The target was a DUF6314 domain-containing protein from Alphaproteobacteria.

Target sequence: MRLAEFEGRWRIDREIDDHLTGQKGRFEGAALFAPVADGLLYSENGVLSLGGQEMRAERRYLWRESGQGAQLLFADGRPFHFVDLTIPQPEASHDCPPDWYEVAYDFTAWPNWHATWHVTGPRKDYTMVSAFSRAGPLPK

Starting nanobody sequence: QLQLVESGGGLVQAGGSLRLSCTASGSDYNLGWFRQGPGKEREFVAVILYIGGATYYVDSVKGRFTISRDNAKNTLYLQMNSLKSEDTAVYYCAALSGFLRPPGYWGKGTRVTVSS

Co-folded model of the target and the binder:
């Protein structure tokens, strides 16, 4: 795959399982991969439902073009992880002591794809599965 | 032991702006703002994750309030624009456990009063 294939609008359906609290959450929203000088600016927004509470949620990353894939950066420019876009199911990790972040991507059903996160640490233990599909005609 | 110290509260006219700050003695927490209005229970306002920078807002403040953090300074901010009288409350800085469960650590609060 090439980074340019991600460009445009996406629908997100995300499930969160917090193993420390037993809470489960659901996020429904949209993402945009918008062109910037050295890659795509990823932004997402939507509604997180968790523990009976609904919240507006937002997130941004830079997907910087880098060789055979993308280097993800946080909004402040710090490195996050690399995604090898030549592999249909790439895996990565990010060491942010005391926490550890693991991700597995699955592009085998493109343009539908998903990412599975597992985050562990002294105060964190949760799994997050994000499913992406191309945005269809939006109601209203 | 985590310490949280808020500042930046005050009296402001409706439509005005304030910026709240919170200094934390530790850096690896998901941090947030909660508020308690007169005669009301403490309610969620906004949270920002330590890693990833994901933000979460109660619907009533979305588009008006912006949460941010400076991890190098262990400082949390809440930029409050287009303030309304219903935003009058004591605002508390908080550190969360787990993903987004209710906080384990609280600041003493800073008062925001929005006059009409």
């Amino acid at each position: 795959m090439r980074l340019a294939e991600f460009e445009g609008r996406w629908r997100i359906d995300r499930e969160i399982d917090d193993h420390l609290t037993g809470q489960k959450g659901r996020f429904e929203g949209a993402a945009l991969f918008a062109p910037v000088a050295d890659g795509l600016l990823y932004s997402e927004n939507g509604v997180l439902s968790l523990g009976g509470q609904e919240m507006r949620a937002e997130r941004r990353y830079l997907w910087r073009e880098s060789g055979q894939g993308a280097q993800l950066l946080f909004a402040d420019g710090r490195p996050f992880h690399f995604v090898d876009l030549t592999i249909p199911q790439p895996e990565a990790s990010h060491d942010c002591p005391p926490d550890w972040y693991e991700v597995a991507y699955d592009f085998t059903a493109w343009p539908n794809w998903h990412a599975t996160w597992h985050v562990t640490g002294p105060r964190k233990d949760y799994t997050m599965v994000s499913a992406f599909s191309r945005a269809g005609p939006l109601p209203k | 032991q985590l310490q949280l110290v808020e500042s930046g509260g005050g009296l402001v006219q409706a439509g005005g702006s304030l910026r709240l700050s919170c200094t934390a003695s530790g850096s690896d927490y998901n941090l947030g703002w909660f508020r308690q209005g007169p005669g009301k229970e403490r309610e969620f306002v906004a949270v920002i994750l330590y890693i990833g920078g994901a933000t979460y807002y109660v619907d009533s403040v979305k588009g008006r309030f912006t949460i941010s953090r400076d991890n190098a300074k262990n400082t949390l901010y809440l930029q409050m624009n287009s303030l309304k009288s219903e935003d009058t409350a004591v605002y508390y800085c908080a550190a969360l456990s787990g993903f987004l469960r209710p906080p384990g650590y609280w600041g003493k609060g800073t008062r925001v009063t929005v006059s009409s």

All structures and binding outcomes described here were computational predictions, and none was measured.

The first mutant, G52→M + P102→R, had stronger predicted binding than the start. G52, in the binder's CDR2 loop, had only grazed the target, whereas methionine packed against target Y101, W117 and M128 and made a backbone hydrogen bond to Y61. Position 102 in CDR3 had no stable contact before or after. Filling a hydrophobic patch was therefore the likelier cause, although neither swap was tested alone. This mutant became the working design.

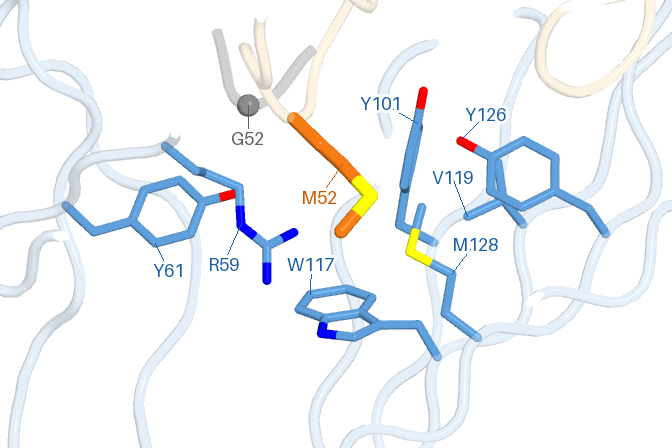
G52→M, with the old residue in gray, the new one in orange, and target residues including Y61, Y101, W117 and M128 in blue. Each close-up shows one of several predicted models, with close polar atoms joined by dashes; the discussion ignores those that don't recur across predictions.

With I51→F + G98→K, predicted binding was far weaker. Binder I51 had rested against target F74, C96 and Y101, and binder G98 had paired its backbone with that of target R123. The mutant could not be placed reliably, so crowding by the ring and repulsion between lysine and R123 were only possibilities. Both swaps were dropped.

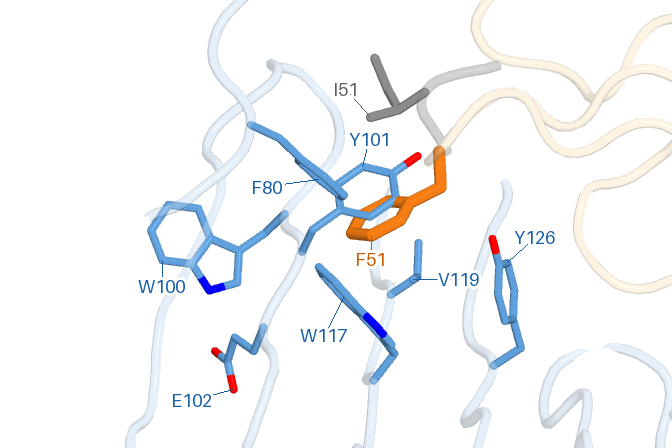
I51→F laid onto the earlier pose, near target F80, Y101 and W117.

The single swap F99→Y had a negative predicted effect and was not kept. In CDR3, phenylalanine had packed among target I16, D18, L48, L50, Y126 and M128. Tyrosine preserved the backbone hydrogen bond to D18 but lost the packing with D18, L48 and L50, suggesting that, in this design, the added hydroxyl shifted the ring within a mostly nonpolar pocket.

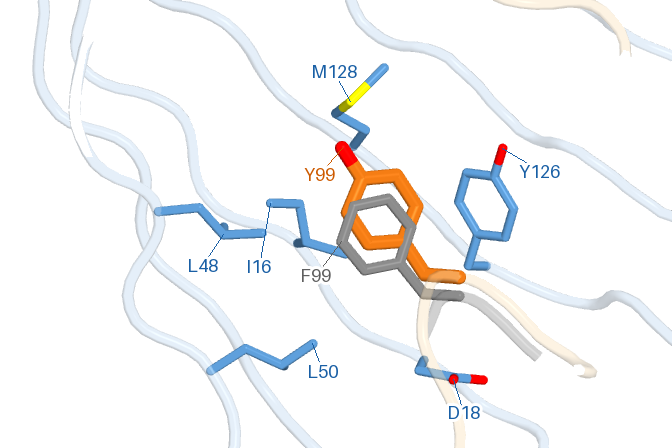
F99→Y among target I16, D18, L48, L50, Y126 and M128.

Y50→M + I51→M left predicted binding about the same. Binder position 50 lost its contact with target C96, and position 51 kept target Y101 while giving up F74 and C96. The thinner contacts did not explain the neutral result, and the working design stayed as it was.

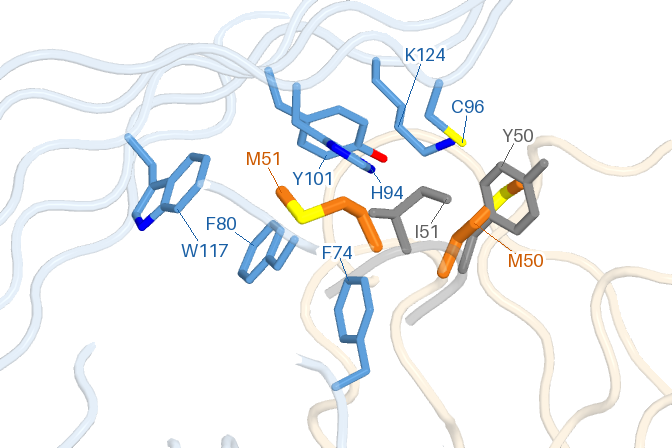
Y50→M + I51→M beside target F74, C96 and Y101.

Predicted binding became much weaker with D28→N + A54→F, which was discarded. In CDR1, D28 had formed a salt bridge with target R123, packed against P98 and made a backbone hydrogen bond to K124, despite the like charge of D99 nearby. Binder A54 had lain against target R59. No dependable pose emerged; the lost charge, the much bulkier side chain at 54, or both may have been responsible.

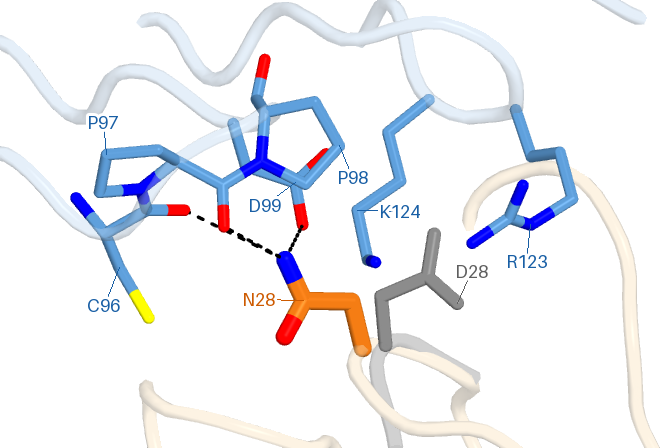
D28→N near target P98, D99, R123 and K124.

N30→H alone had a large negative predicted effect and was rejected. Binder N30 had merely brushed target K124, yet the histidine mutant had no well-defined binding mode. So light a contact did not account for the loss, though there may have been too little room for a ring.

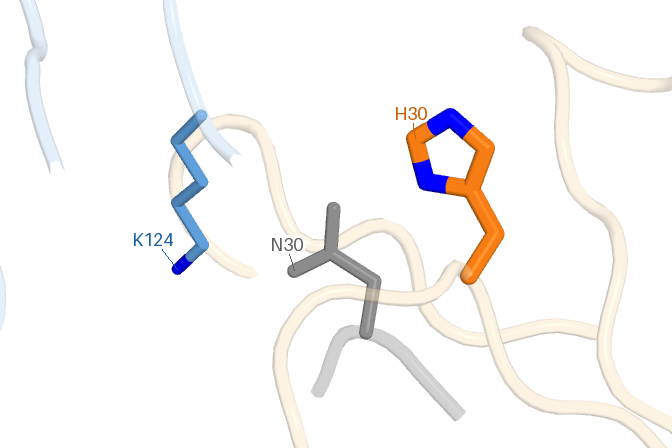
N30→H next to target K124.

For I51→V + L100→R, predicted binding was far weaker, and the pair was set aside. Binder I51 had contacted target F74, C96 and Y101, while binder L100 had covered target L50 and M55. The mutant's placement was too uncertain to assign new contacts. Putting a charge on that nonpolar surface was a plausible cost, but this mutant alone could not separate the swaps.

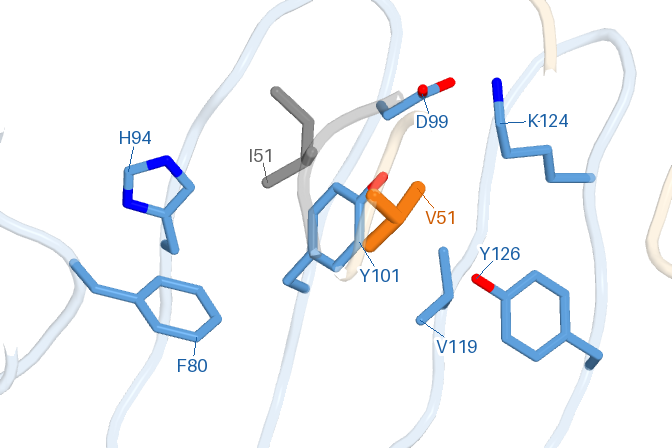
I51→V laid onto the earlier pose, near target F80, H94 and Y101.

I51→V + R101→T strengthened predicted binding, and both swaps entered the working design. Valine retained the contacts with target F74, C96 and Y101. Binder R101 had only leaned on target T21, whereas threonine hydrogen-bonded to D18 and T21 and packed against Q23 and L50, so the shorter residue probably fitted more closely. The tolerance of valine here also pointed to L100→R as the main liability in the preceding mutant.

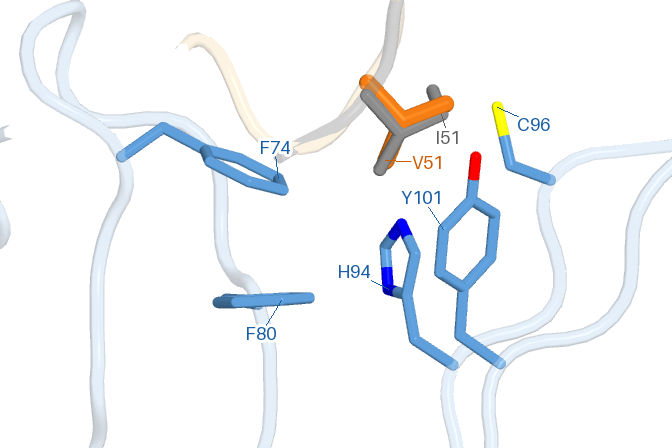
I51→V against target F74, C96 and Y101.

The predicted effect of Y56→R + G98→D was negative, and neither swap was retained. Binder Y56 had lain across target L48, M55 and A57. In an altered pose, arginine still touched M55 and hydrogen-bonded to Q53, but left L48 and A57. Aspartate at binder position 98 lost the backbone bond to target R123. Either the reduced hydrophobic cover or the missing bond could have contributed.

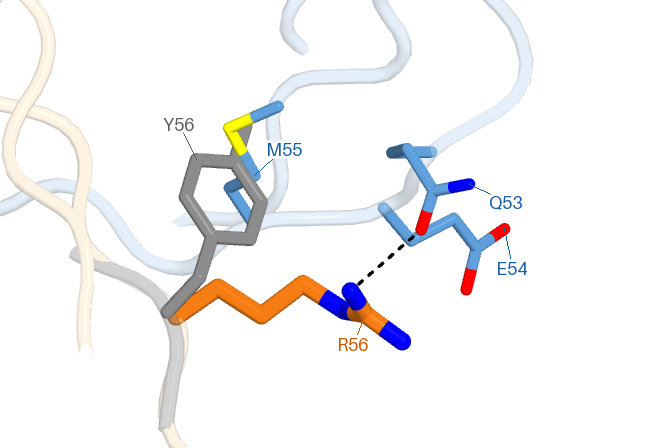
Y56→R near target Q53, E54 and M55, with the old binder laid onto the new pose.

D28→E + G98→Q also weakened predicted binding and was dropped. Glutamate still met target P98 but lost the salt bridge to R123 and the backbone bond to K124. Glutamine only skimmed target L20, T21 and R123, without glycine's backbone pairing. Elsewhere, binder F99 lost its hold on target D18, and binder M52 parted from target M128. Every replacement of G98 had accompanied a loss, consistent with a tight spot suited to glycine, although none was made in isolation.

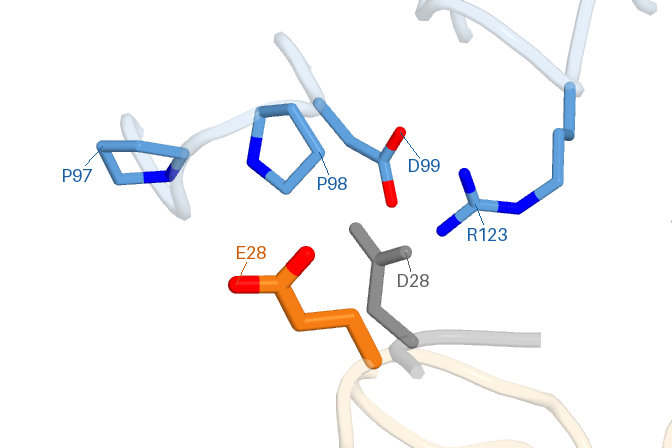
D28→E beside target P97, P98, D99 and R123.

L49→E made predicted binding far stronger and was carried forward. Leucine at this CDR2 position had made no lasting contact, while glutamate formed a salt bridge with R59 on a target strand. As the only swap, it accounted for the gain, most likely by turning an idle hydrophobic side chain into a partner for a nearby positive charge.

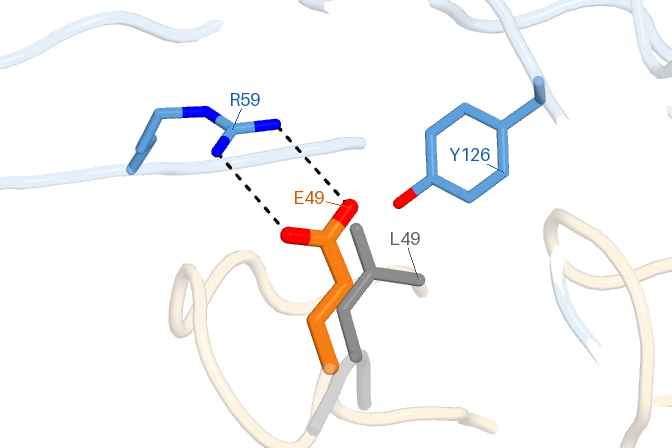
L49→E with target R59 and Y126.

M52→G + T101→L had a positive predicted effect and gave the next working design. Returning to glycine gave up the bond to target Y61 and the packing with F80, Y101 and W117. Leucine kept threonine's contact with target L50 and exchanged T21 and Q23 for M55. Binder V51, S97 and L100 gained packing with target F74, R123 and M55, respectively, while binder D28 lost its bond to target K124. Better hydrophobic seating of CDR3 may have outweighed these losses, and methionine at 52 was evidently dispensable here.

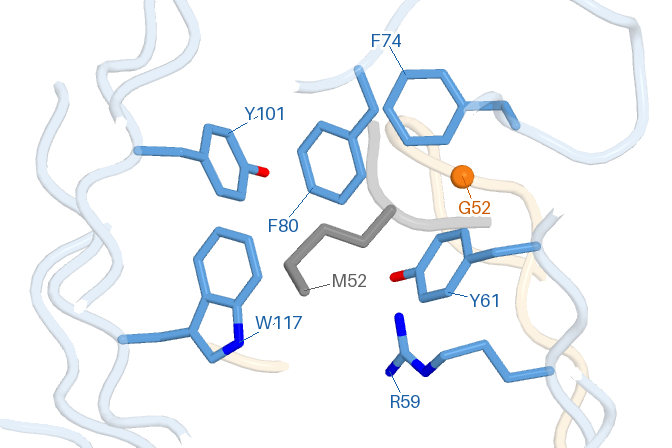
M52→G near target Y61, F74, F80, Y101 and W117.

Predicted binding was weaker for Y29→F + N30→S, which was not adopted. Phenylalanine packed against target R123 as tyrosine had, while serine lost the faint contact with K124. Binder S97 also came away from target R123, although binder L101 reached target Q53. These small shifts offered no clear cause, but both mutants that replaced N30 had fared poorly, so asparagine may have helped to shape CDR1.

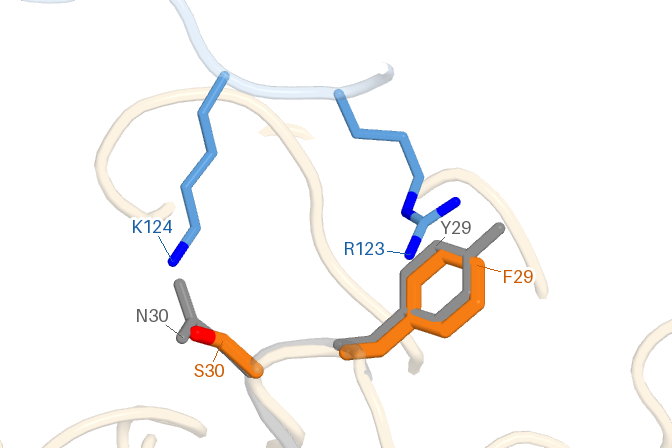
Y29→F + N30→S beside target R123 and K124.

Y29→H + T55→R was about neutral in predicted effect, leaving the working design unchanged. Histidine stayed against target R123 and added a hydrogen bond to it. Arginine kept the backbone pairing with target E58 and added a salt bridge there, but came close to target R60, where repulsion may have offset the benefit. Binder F99 also picked up a contact with target L50.

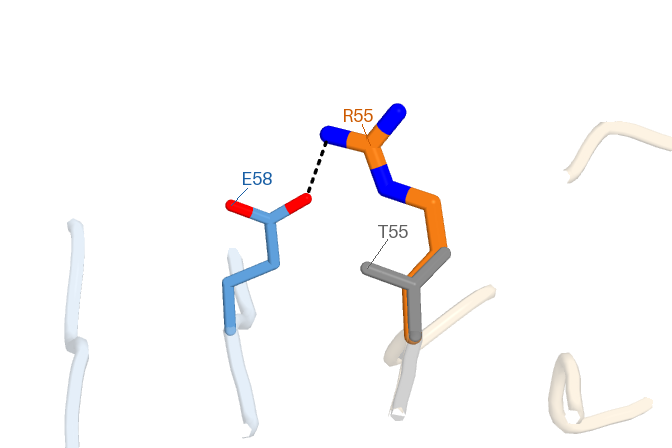
T55→R next to target E58.

When F99→Y was made in this working design, predicted binding was essentially unchanged, and phenylalanine stayed. Tyrosine kept the packing with target I16, D18, L48 and Y126 and the backbone bond to D18, and added L50. The same swap had earlier shed contacts, so room for the hydroxyl apparently depended on the rest of the binder.

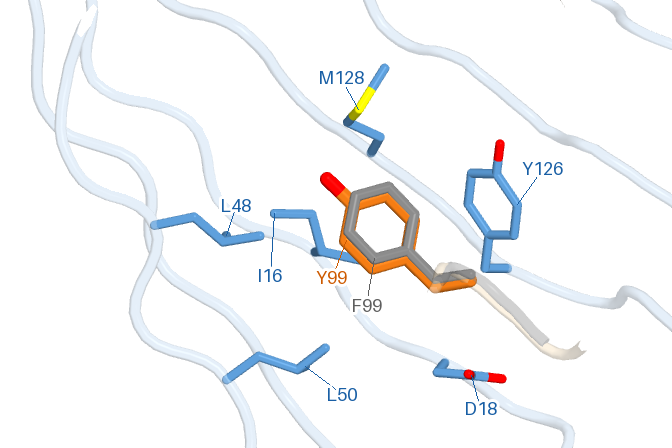
F99→Y surrounded by target I16, D18, L48, L50, Y126 and M128.

The best design overall carried L49→E + I51→V + R101→L + P102→R, and its predicted binding was far stronger than that of the start, with a confidently modelled interface.

Final sequence: QLQLVESGGGLVQAGGSLRLSCTASGSDYNLGWFRQGPGKEREFVAVIEYVGGATYYVDSVKGRFTISRDNAKNTLYLQMNSLKSEDTAVYYCAALSGFLLRPGYWGKGTRVTVSS

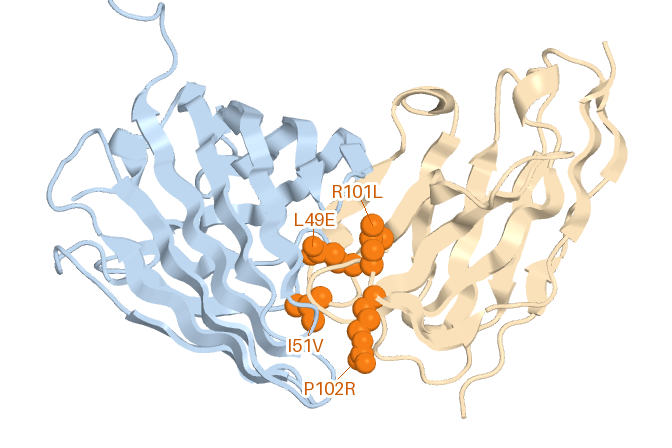
The final complex, with the target in pale blue, the binder in pale orange and the side chains that differ from the start as orange spheres.

Taken together, the predictions favored a binder with acidic side chains facing the target's arginines, most clearly E49 opposite target R59, along with D28 opposite R123 and D59 opposite R56. They also favored hydrophobic cover of the target's strands: binder F99 in the pocket of target I16, L48 and Y126; binder Y56, L100 and L101 around target M55; and a compact aliphatic residue at 51 against target F74, C96 and Y101. Backbone bonds from binder T55, Y57 and G98 to target E58, R56 and R123 held these patches in register, and binder R102 lay against target L20 and T21. The predictions disfavored histidine at 30 and, on the less certain evidence of paired swaps, replacing D28, N30 or G98, placing bulky rings at 51 or 54, and putting arginine at the hydrophobic positions 56 and 100.